Side-Chain Changes in a Minibinder for a Cupin Domain Protein

The starting design is an 84-residue helical minibinder that rests its second and third helices against a cupin domain-containing protein from Pseudomonadota. All structures and binding outcomes here come from computation, not measurement.

Target sequence: MRAEVLLKTSASWDGKAYAAYPKGKPELTLLKITIPPHTNLPWHTHPMPNAAYVLSGSLTVEKKADGLQKPLRTGDTLPEMVGETHRGFTGDEAVELLVFYAGSPGMALSHPAD

Starting binder: GNMTEEELRRAAEELRRQIEEVMAEIARVDPNEEDMIFYLKMELVAAEAEEDLEYRIKALRTLLADARRILRRVERRKRKKKKQ

Computed backbone of the complex, before any changes:
């Protein structure tokens, strides 16, 4: 048997512990996203635990409160923040991601920040 | 609760049209909001992937409210820039 743990955590990339999964019936979303080069996604929050895997390219994620950044490349994983304002941005390379969300039916995957 | 499937589909289609109208207005008010439009389109794809029409409508209503909030913010920002 060959098994490799790509991500196992109870905390987001900034070190904050996850509180809980959403109440109610679970609904899983696996989203494949291609983000073009030179893209600055808007500041937003997620209402549920979620994690990304980089299929190709590069992406930097940024926490709004303190400017902390985490660069990601092909093969990296990211346990994303819940309830904290953050964004992702690309430089000269596009990025292709798989993102897994552990939500509930009818929930939006994210909300833009005010 | 006693909406037919046809009525639910029409409600979901109307919400999508309203979201698209708000996105078009964001782009008209500030052409530099292309990345915000990309974000909103991604959320629309996610909301419309929901097969249960009542849950889809719930997600679309949330997205429409978010999109309208974004439009108001973009409008305020443009007014402040004109005053400077």
């Amino acid at each position: 048997m060959r098994a490799e743990v790509l991500l196992k955590t109870s905390a987001s990339w900034d070190g904050k512990a996850y509180a809980a999964y959403p109440k109610g019936k679970p609904e899983l979303t696996l989203l494949k996203i291609t983000i073009p080069p030179h893209t600055n996604l808007p500041w937003h929050t997620h209402p549920m635990p979620n994690a990304a895997y980089v299929l190709s390219g590069s992406l930097t994620v940024e926490k709004k409160a303190d400017g902390l950044q985490k660069p990601l490349r092909t093969g990296d994983t990211l346990p994303e923040m819940v309830g904290e304002t953050h964004r992702g941005f690309t430089g000269d390379e596009a990025v292709e991601l798989l993102v897994f969300y552990a939500g509930s039916p009818g929930m939006a995957l994210s909300h833009p920040a005010d | 609760g006693n909406m037919t499937e046809e009525e639910l589909r029409r409600a979901a289609e109307e919400l999508r049209r309203q979201i698209e109208e708000v996105m078009a207005e964001i782009a008209r008010v500030d052409p530099n909001e292309e990345d915000m439009i990309f974000y909103l389109k991604m959320e629309l794809v996610a909301a419309e992937a929901e097969e249960d029409l009542e849950y889809r409508i719930k997600a679309l209503r949330t997205l429409l409210a978010d999109a309208r909030r974004i439009l108001r913010r973009v409008e305020r920002r443009k007014r402040k820039k004109k005053k400077q």

The binder's second helix lies across the target's strand residues L31, I33 and I35 and the loop around P42. Its third helix follows the target's terminal stretch, P105 to D114, which the second helix also reaches. Every change below is made in the binder, and each variant is built on and compared with the running best, initially the starting design.

The first variant changes F to W at position 38, E to L at 43 and R to S at 73. F38 touches the target's I33, I35, P36 and L41, E43 hydrogen bonds to its S110, and R73 to the backbone of its A113 and D114. As a result of these changes, predicted affinity decreases sharply. No reliable pose emerges, and crowding by tryptophan cannot be separated from the loss of polar groups.

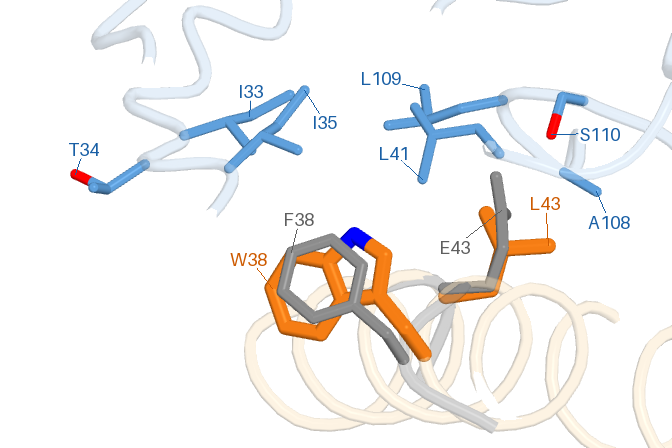
F to W at 38 and E to L at 43, overlaid on the earlier pose near target I33, L41 and S110, with old side chains gray, new ones orange and target residues blue. In every panel, a dashed line is a polar contact in that particular model; only those that persist from model to model count as bonds in the text.

The next variant changes I to M at position 26, D to N at 35 and A to H at 59. I26 has no steady target contact, D35 touches the target's T39 and N40, and A59 grazes its G106. Evaluated for binding, the combination receives a favorable prediction and becomes the running best. M26 stays clear, N35 keeps a hydrogen bond to the N40 backbone, and H59 spreads over the target's G106, M107 and A108. Elsewhere, the binder's E43 gains contact with target L109, while its R69 loses a salt bridge to target D114. The histidine's broader coverage may help, but no change is isolated.

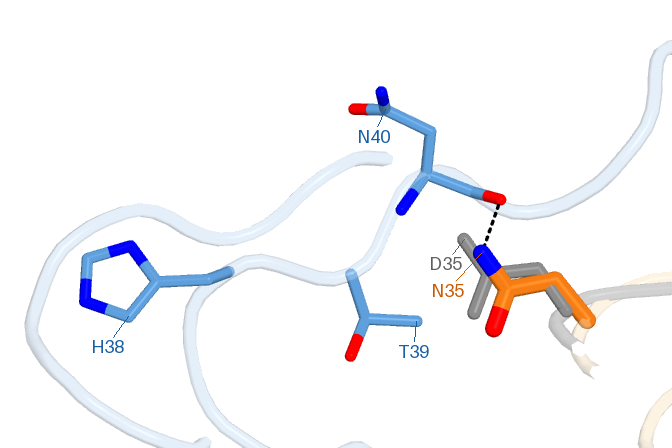
D to N at 35, beside target H38, T39 and N40.

Next come N to G at position 2, E to A at 34 and Y to D at 55. Of these, only Y55 steadily meets the target, at P105 and G106. The predicted effect on binding is neutral, and the running best stands. D55 still touches P105, suggesting that the aromatic ring is dispensable.

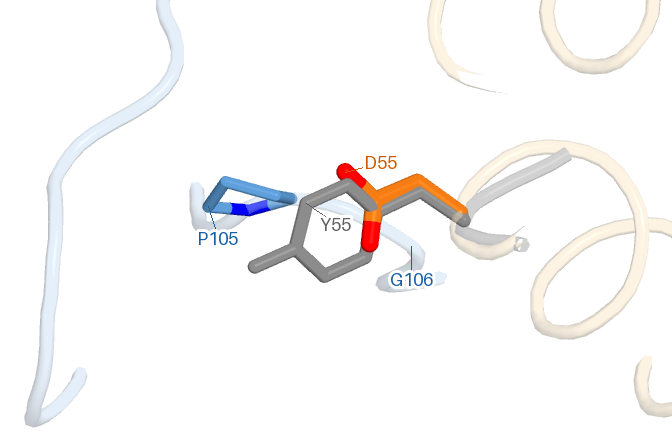
Y to D at 55, beside target P105 and G106.

Another variant changes M to Y at position 36, L to R at 40 and K to E at 58. M36 rests on the target's P42 and P112, L40 brushes P112, and K58 meets G106. With these changes, predicted affinity falls steeply. The complex cannot be placed with confidence. Bulk or charge beside the prolines could be responsible, as could the charge reversal at 58.

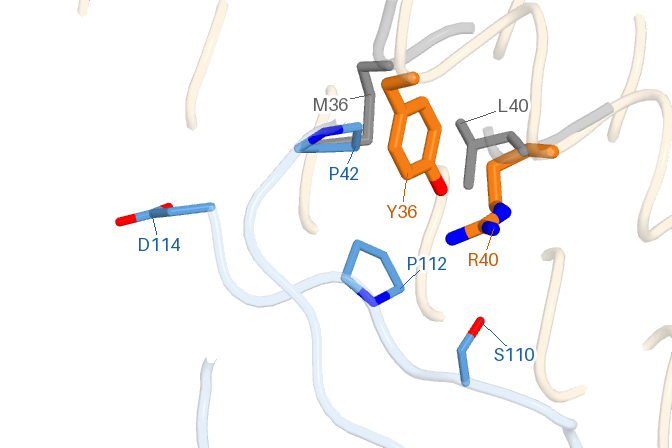
M to Y at 36 and L to R at 40, overlaid on the earlier pose near target P42 and P112.

D to L at position 66 is tried alone. The third-helix aspartate hydrogen bonds to the target's H111 and lies against P112. The computed verdict on binding is strongly unfavorable, with no dependable pose. Leucine is similar in size but cannot hydrogen bond through its side chain, so the link to H111 is probably an anchor.

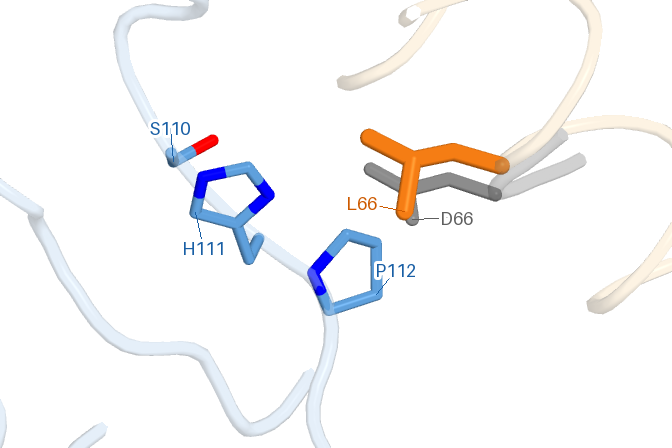
D to L at 66, beside target S110, H111 and P112.

The following variant changes N to D at position 35, E to L at 43 and H to A at 59. N35 binds the target's N40, E43 hydrogen bonds to its L109 and S110, and H59 covers its G106 to A108. The modelled effect on binding is neutral, so none is kept. D35 regains T39, A59 reaches only G106, and L43 trades hydrogen bonds for contact with S110 and P112. Nonpolar contact may compensate at 43. Undoing the earlier changes at 35 and 59 carries no clear cost in this setting, which leaves their contribution uncertain.

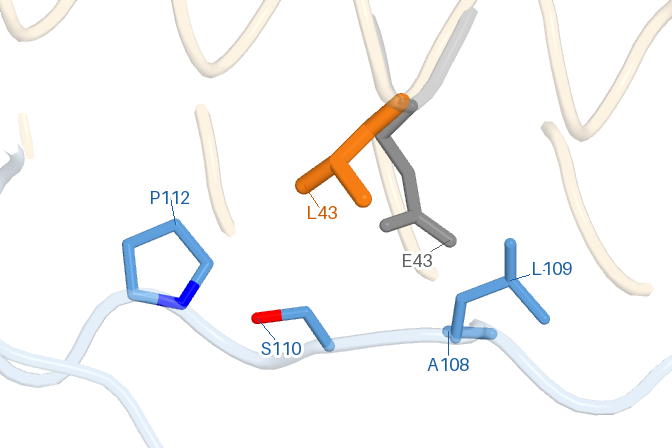
E to L at 43, beside target L109, S110 and P112.

Three third-helix changes follow: Y to W at position 55, D to L at 66 and I to L at 70. Y55 touches the target's P105 and G106, D66 bonds to H111, and I70 leans on P112. As a result of the three, predicted affinity decreases greatly, and no trustworthy pose is found. Leucine at 66 does this alone, so little can be concluded about the other two.

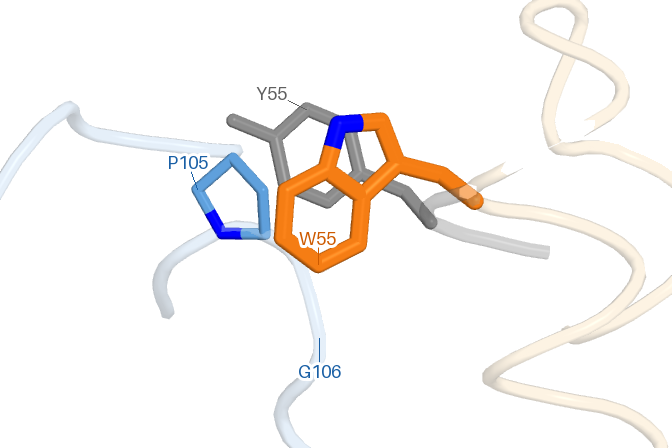
Y to W at 55, beside target P105 and G106.

E to K at position 43 reverses the charge of the residue that lies against the target's L109 and hydrogen bonds to L109 and S110. The predicted call on binding is highly unfavorable, and the pose becomes uncertain. Lysine's ammonium group cannot accept hydrogen bonds, and is probably a poor match for a site that accommodates a carboxylate.

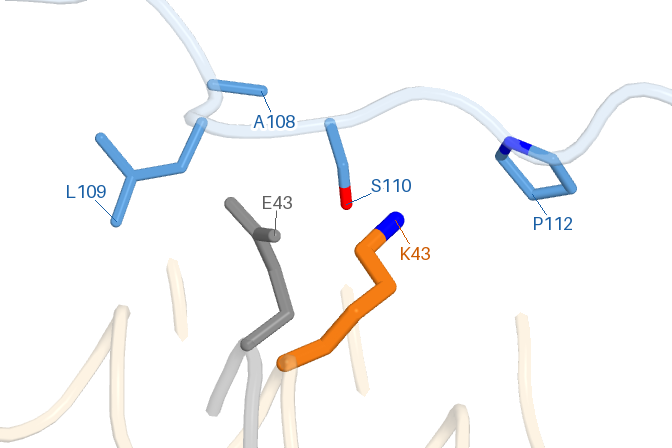
E to K at 43, beside target A108, L109 and S110.

Y to M at position 39 replaces a second-helix ring that sits against the target's P42, H44 and P112 and hydrogen bonds to S110. The predicted effect on binding is positive, and this variant becomes the running best. M39 keeps the contacts with P42, H44 and P112 without the hydrogen bond, and the binder's E43 now also reaches target A108. The site appears to prefer a nonpolar side chain, perhaps because the tyrosine hydroxyl fits awkwardly.

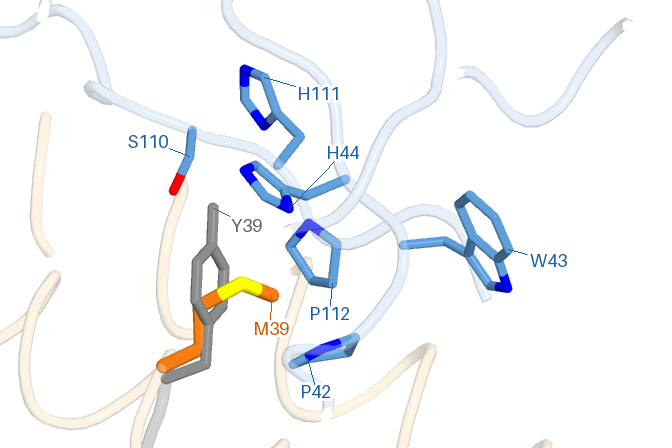
Y to M at 39, among target P42, H44, S110 and P112.

The next variant changes E to A at position 6, R to K at 73 and E to K at 75. R73 touches the target's D114, while the glutamates have no lasting target contact. After these changes, predicted affinity holds, and the running best is retained. K73 forms a salt bridge and a backbone hydrogen bond with D114, but such bonds at a chain end may be too exposed to add much.

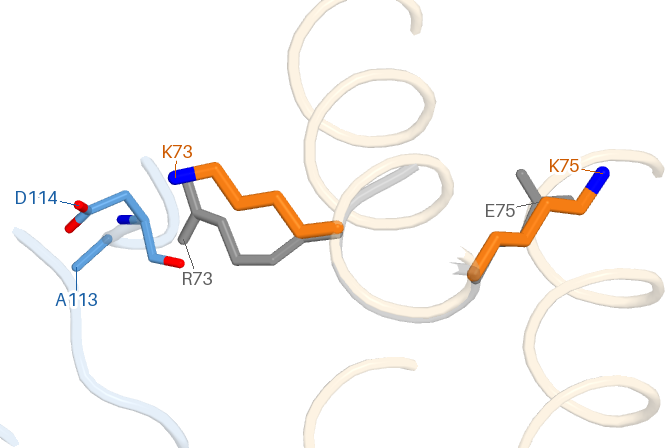
R to K at 73 and E to K at 75, with target A113 and D114.

K to T at position 58 shortens a side chain that meets the target's G106. Evaluated for binding, it is predicted to be neutral and is not kept. T58 makes the same contact, which apparently needs neither length nor positive charge.

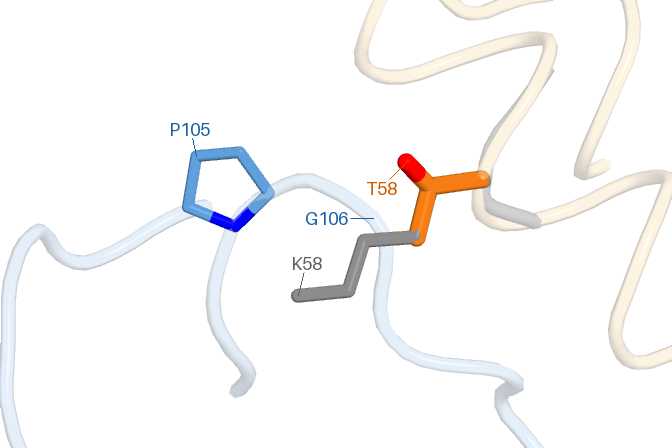
K to T at 58, beside target P105 and G106.

G to S at position 1 alters the binder's first residue, which has no steady target contact. The computed effect on binding is neutral, and glycine stays. Serine likewise remains away from the interface.

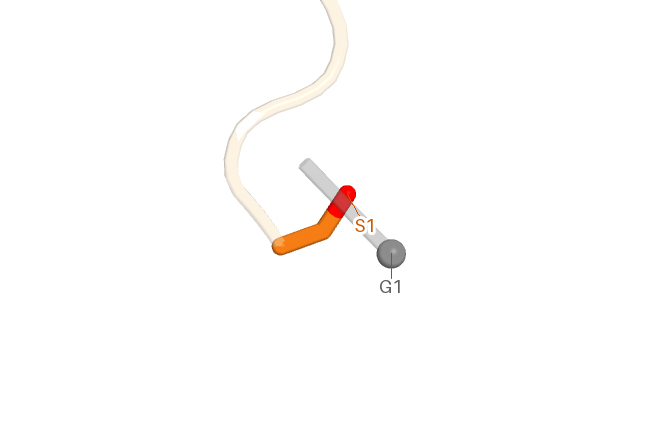
G to S at 1, with no target residue near enough to draw.

E to N at position 43 replaces the glutamate that now touches the target's A108 and L109 and hydrogen bonds to L109 and S110. As a result, predicted affinity decreases. N43 preserves the hydrogen bonds but no longer rests against A108 and L109, and a new bond from the binder's H59 to the target's M107 backbone does not make up the difference. Glutamate's reach or charge therefore seems to matter beyond hydrogen bonding alone.

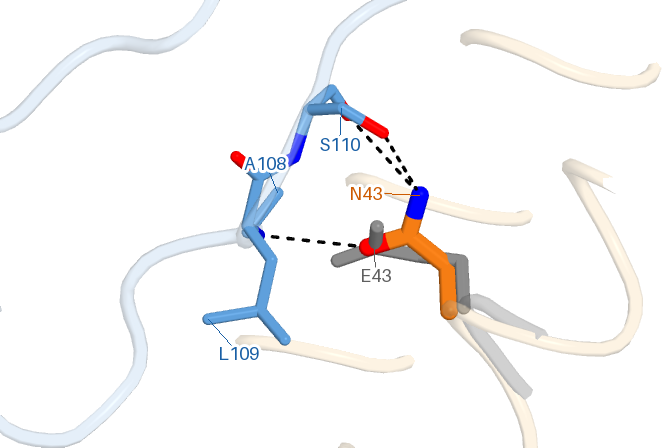
E to N at 43, beside target A108, L109 and S110.

Another variant changes M to F at position 39, Y to D at 55 and R to K at 73. M39 contacts the target's P42, H44 and P112, Y55 its P105 and G106, and R73 its D114. The predicted call on binding is neutral, leaving the running best in place. F39 adds contact with S110, D55 keeps only P105, and K73 merely skims A113 and D114. The binder's E43 loses its A108 contact and a hydrogen bond to S110. A ring without the hydroxyl seems acceptable at 39, though it is not tested alone.

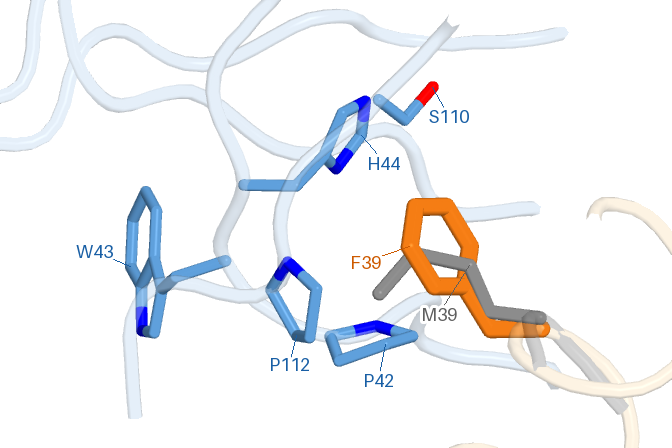
M to F at 39, among target P42, H44, S110 and P112.

Next are E to M at position 43, K to R at 58 and R to L at 69. E43 engages the target's A108 to S110, K58 touches G106, and R69 hydrogen bonds to the P112 backbone. The modelled effect on binding is strongly negative. M43 touches only P112, R58 stays on G106, and L69 loses steady contact. Giving up hydrogen bonds at both 43 and 69 may be too much, although their shares are unknown.

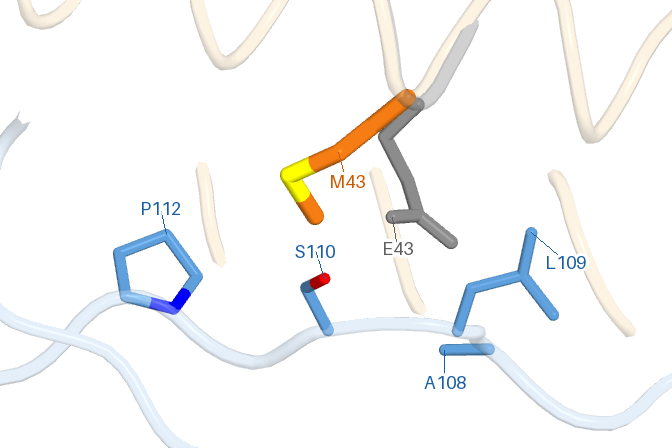
E to M at 43, beside target L109, S110 and P112.

A further variant changes L to T at position 40, Y to N at 55 and D to E at 66. L40 grazes the target's P112, Y55 covers P105 and G106, and D66 bonds to H111. With these changes, predicted affinity drops sharply, and no convincing pose remains. Glutamate keeps the charge at 66 but may be too long for the H111 bond, though the other changes could also contribute.

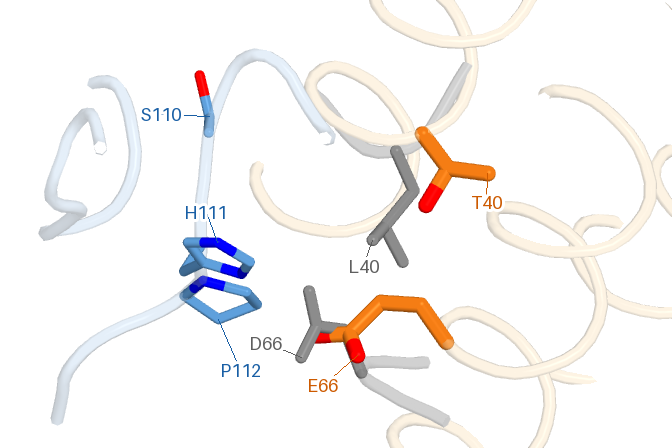
D to E at 66 and L to T at 40, near target H111 and P112.

F to M at position 38 replaces a ring that, in the running best, rests on the target's L41. The computed verdict on binding is neutral, and phenylalanine stays. M38 only lightly touches P36, T39 and L41, suggesting that tight contact here is not essential.

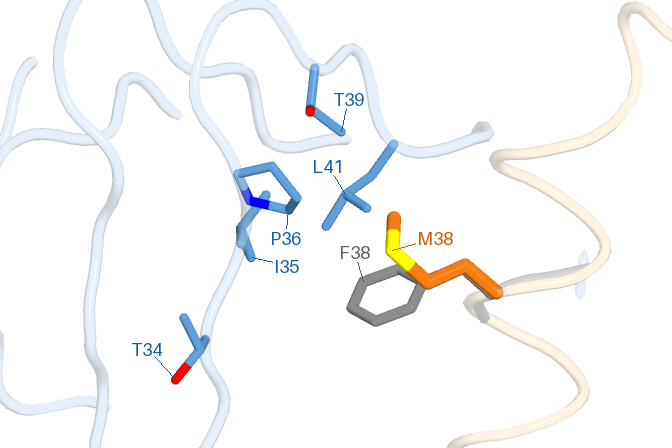
F to M at 38, beside target P36, T39 and L41.

L to I at position 40 reshapes a side chain that just reaches the target's P112. The predicted effect on binding is neutral, and the change is not adopted. I40 has no steady contact, and the binder's E43 loses a hydrogen bond to S110, so neither interaction appears decisive alone.

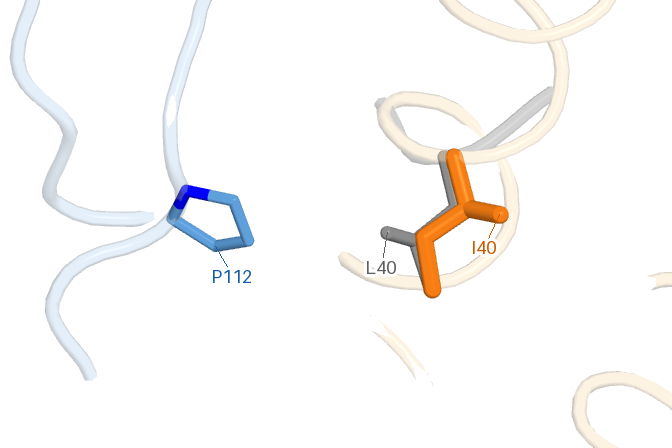
L to I at 40, near target P112.

The best design overall carries I to M at position 26, D to N at 35, Y to M at 39 and A to H at 59. It is predicted to bind better than the start, with a confidently modelled interface.

Final binder: GNMTEEELRRAAEELRRQIEEVMAEMARVDPNEENMIFMLKMELVAAEAEEDLEYRIKHLRTLLADARRILRRVERRKRKKKKQ

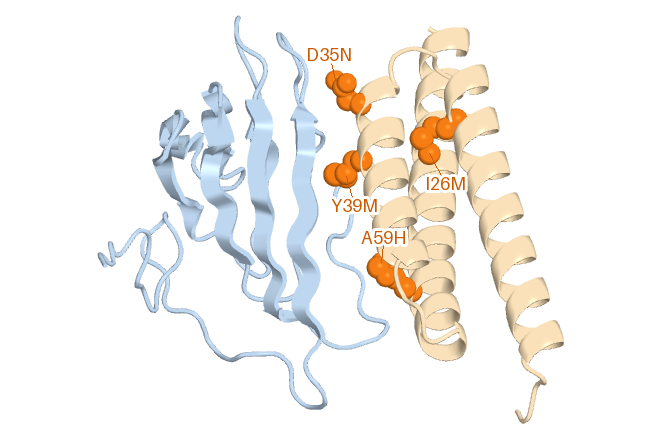
The final complex, with the target pale blue, the binder pale orange and side chains that differ from the start as orange spheres.

The predictions favor a binder that covers the target's P42, H44 and P112 with nonpolar side chains, notably methionine at binder position 39, and meets the neighboring stretch with well-placed acids. These are aspartate at 66 for the target's H111 and glutamate at 43 for its A108 to S110. In support, the binder's N35 and R69 hydrogen bond to the target backbone, H59 covers the target's G106 to A108, and M36 and I70 rest on its P112, though their individual worth is untested. Binder positions 38, 40, 55, 58 and 73 tolerate at least some substitutions. The predictions argue most clearly against leucine at 66 and lysine or asparagine at 43, and suggest caution with extra bulk or charge at 36, 38 and 40.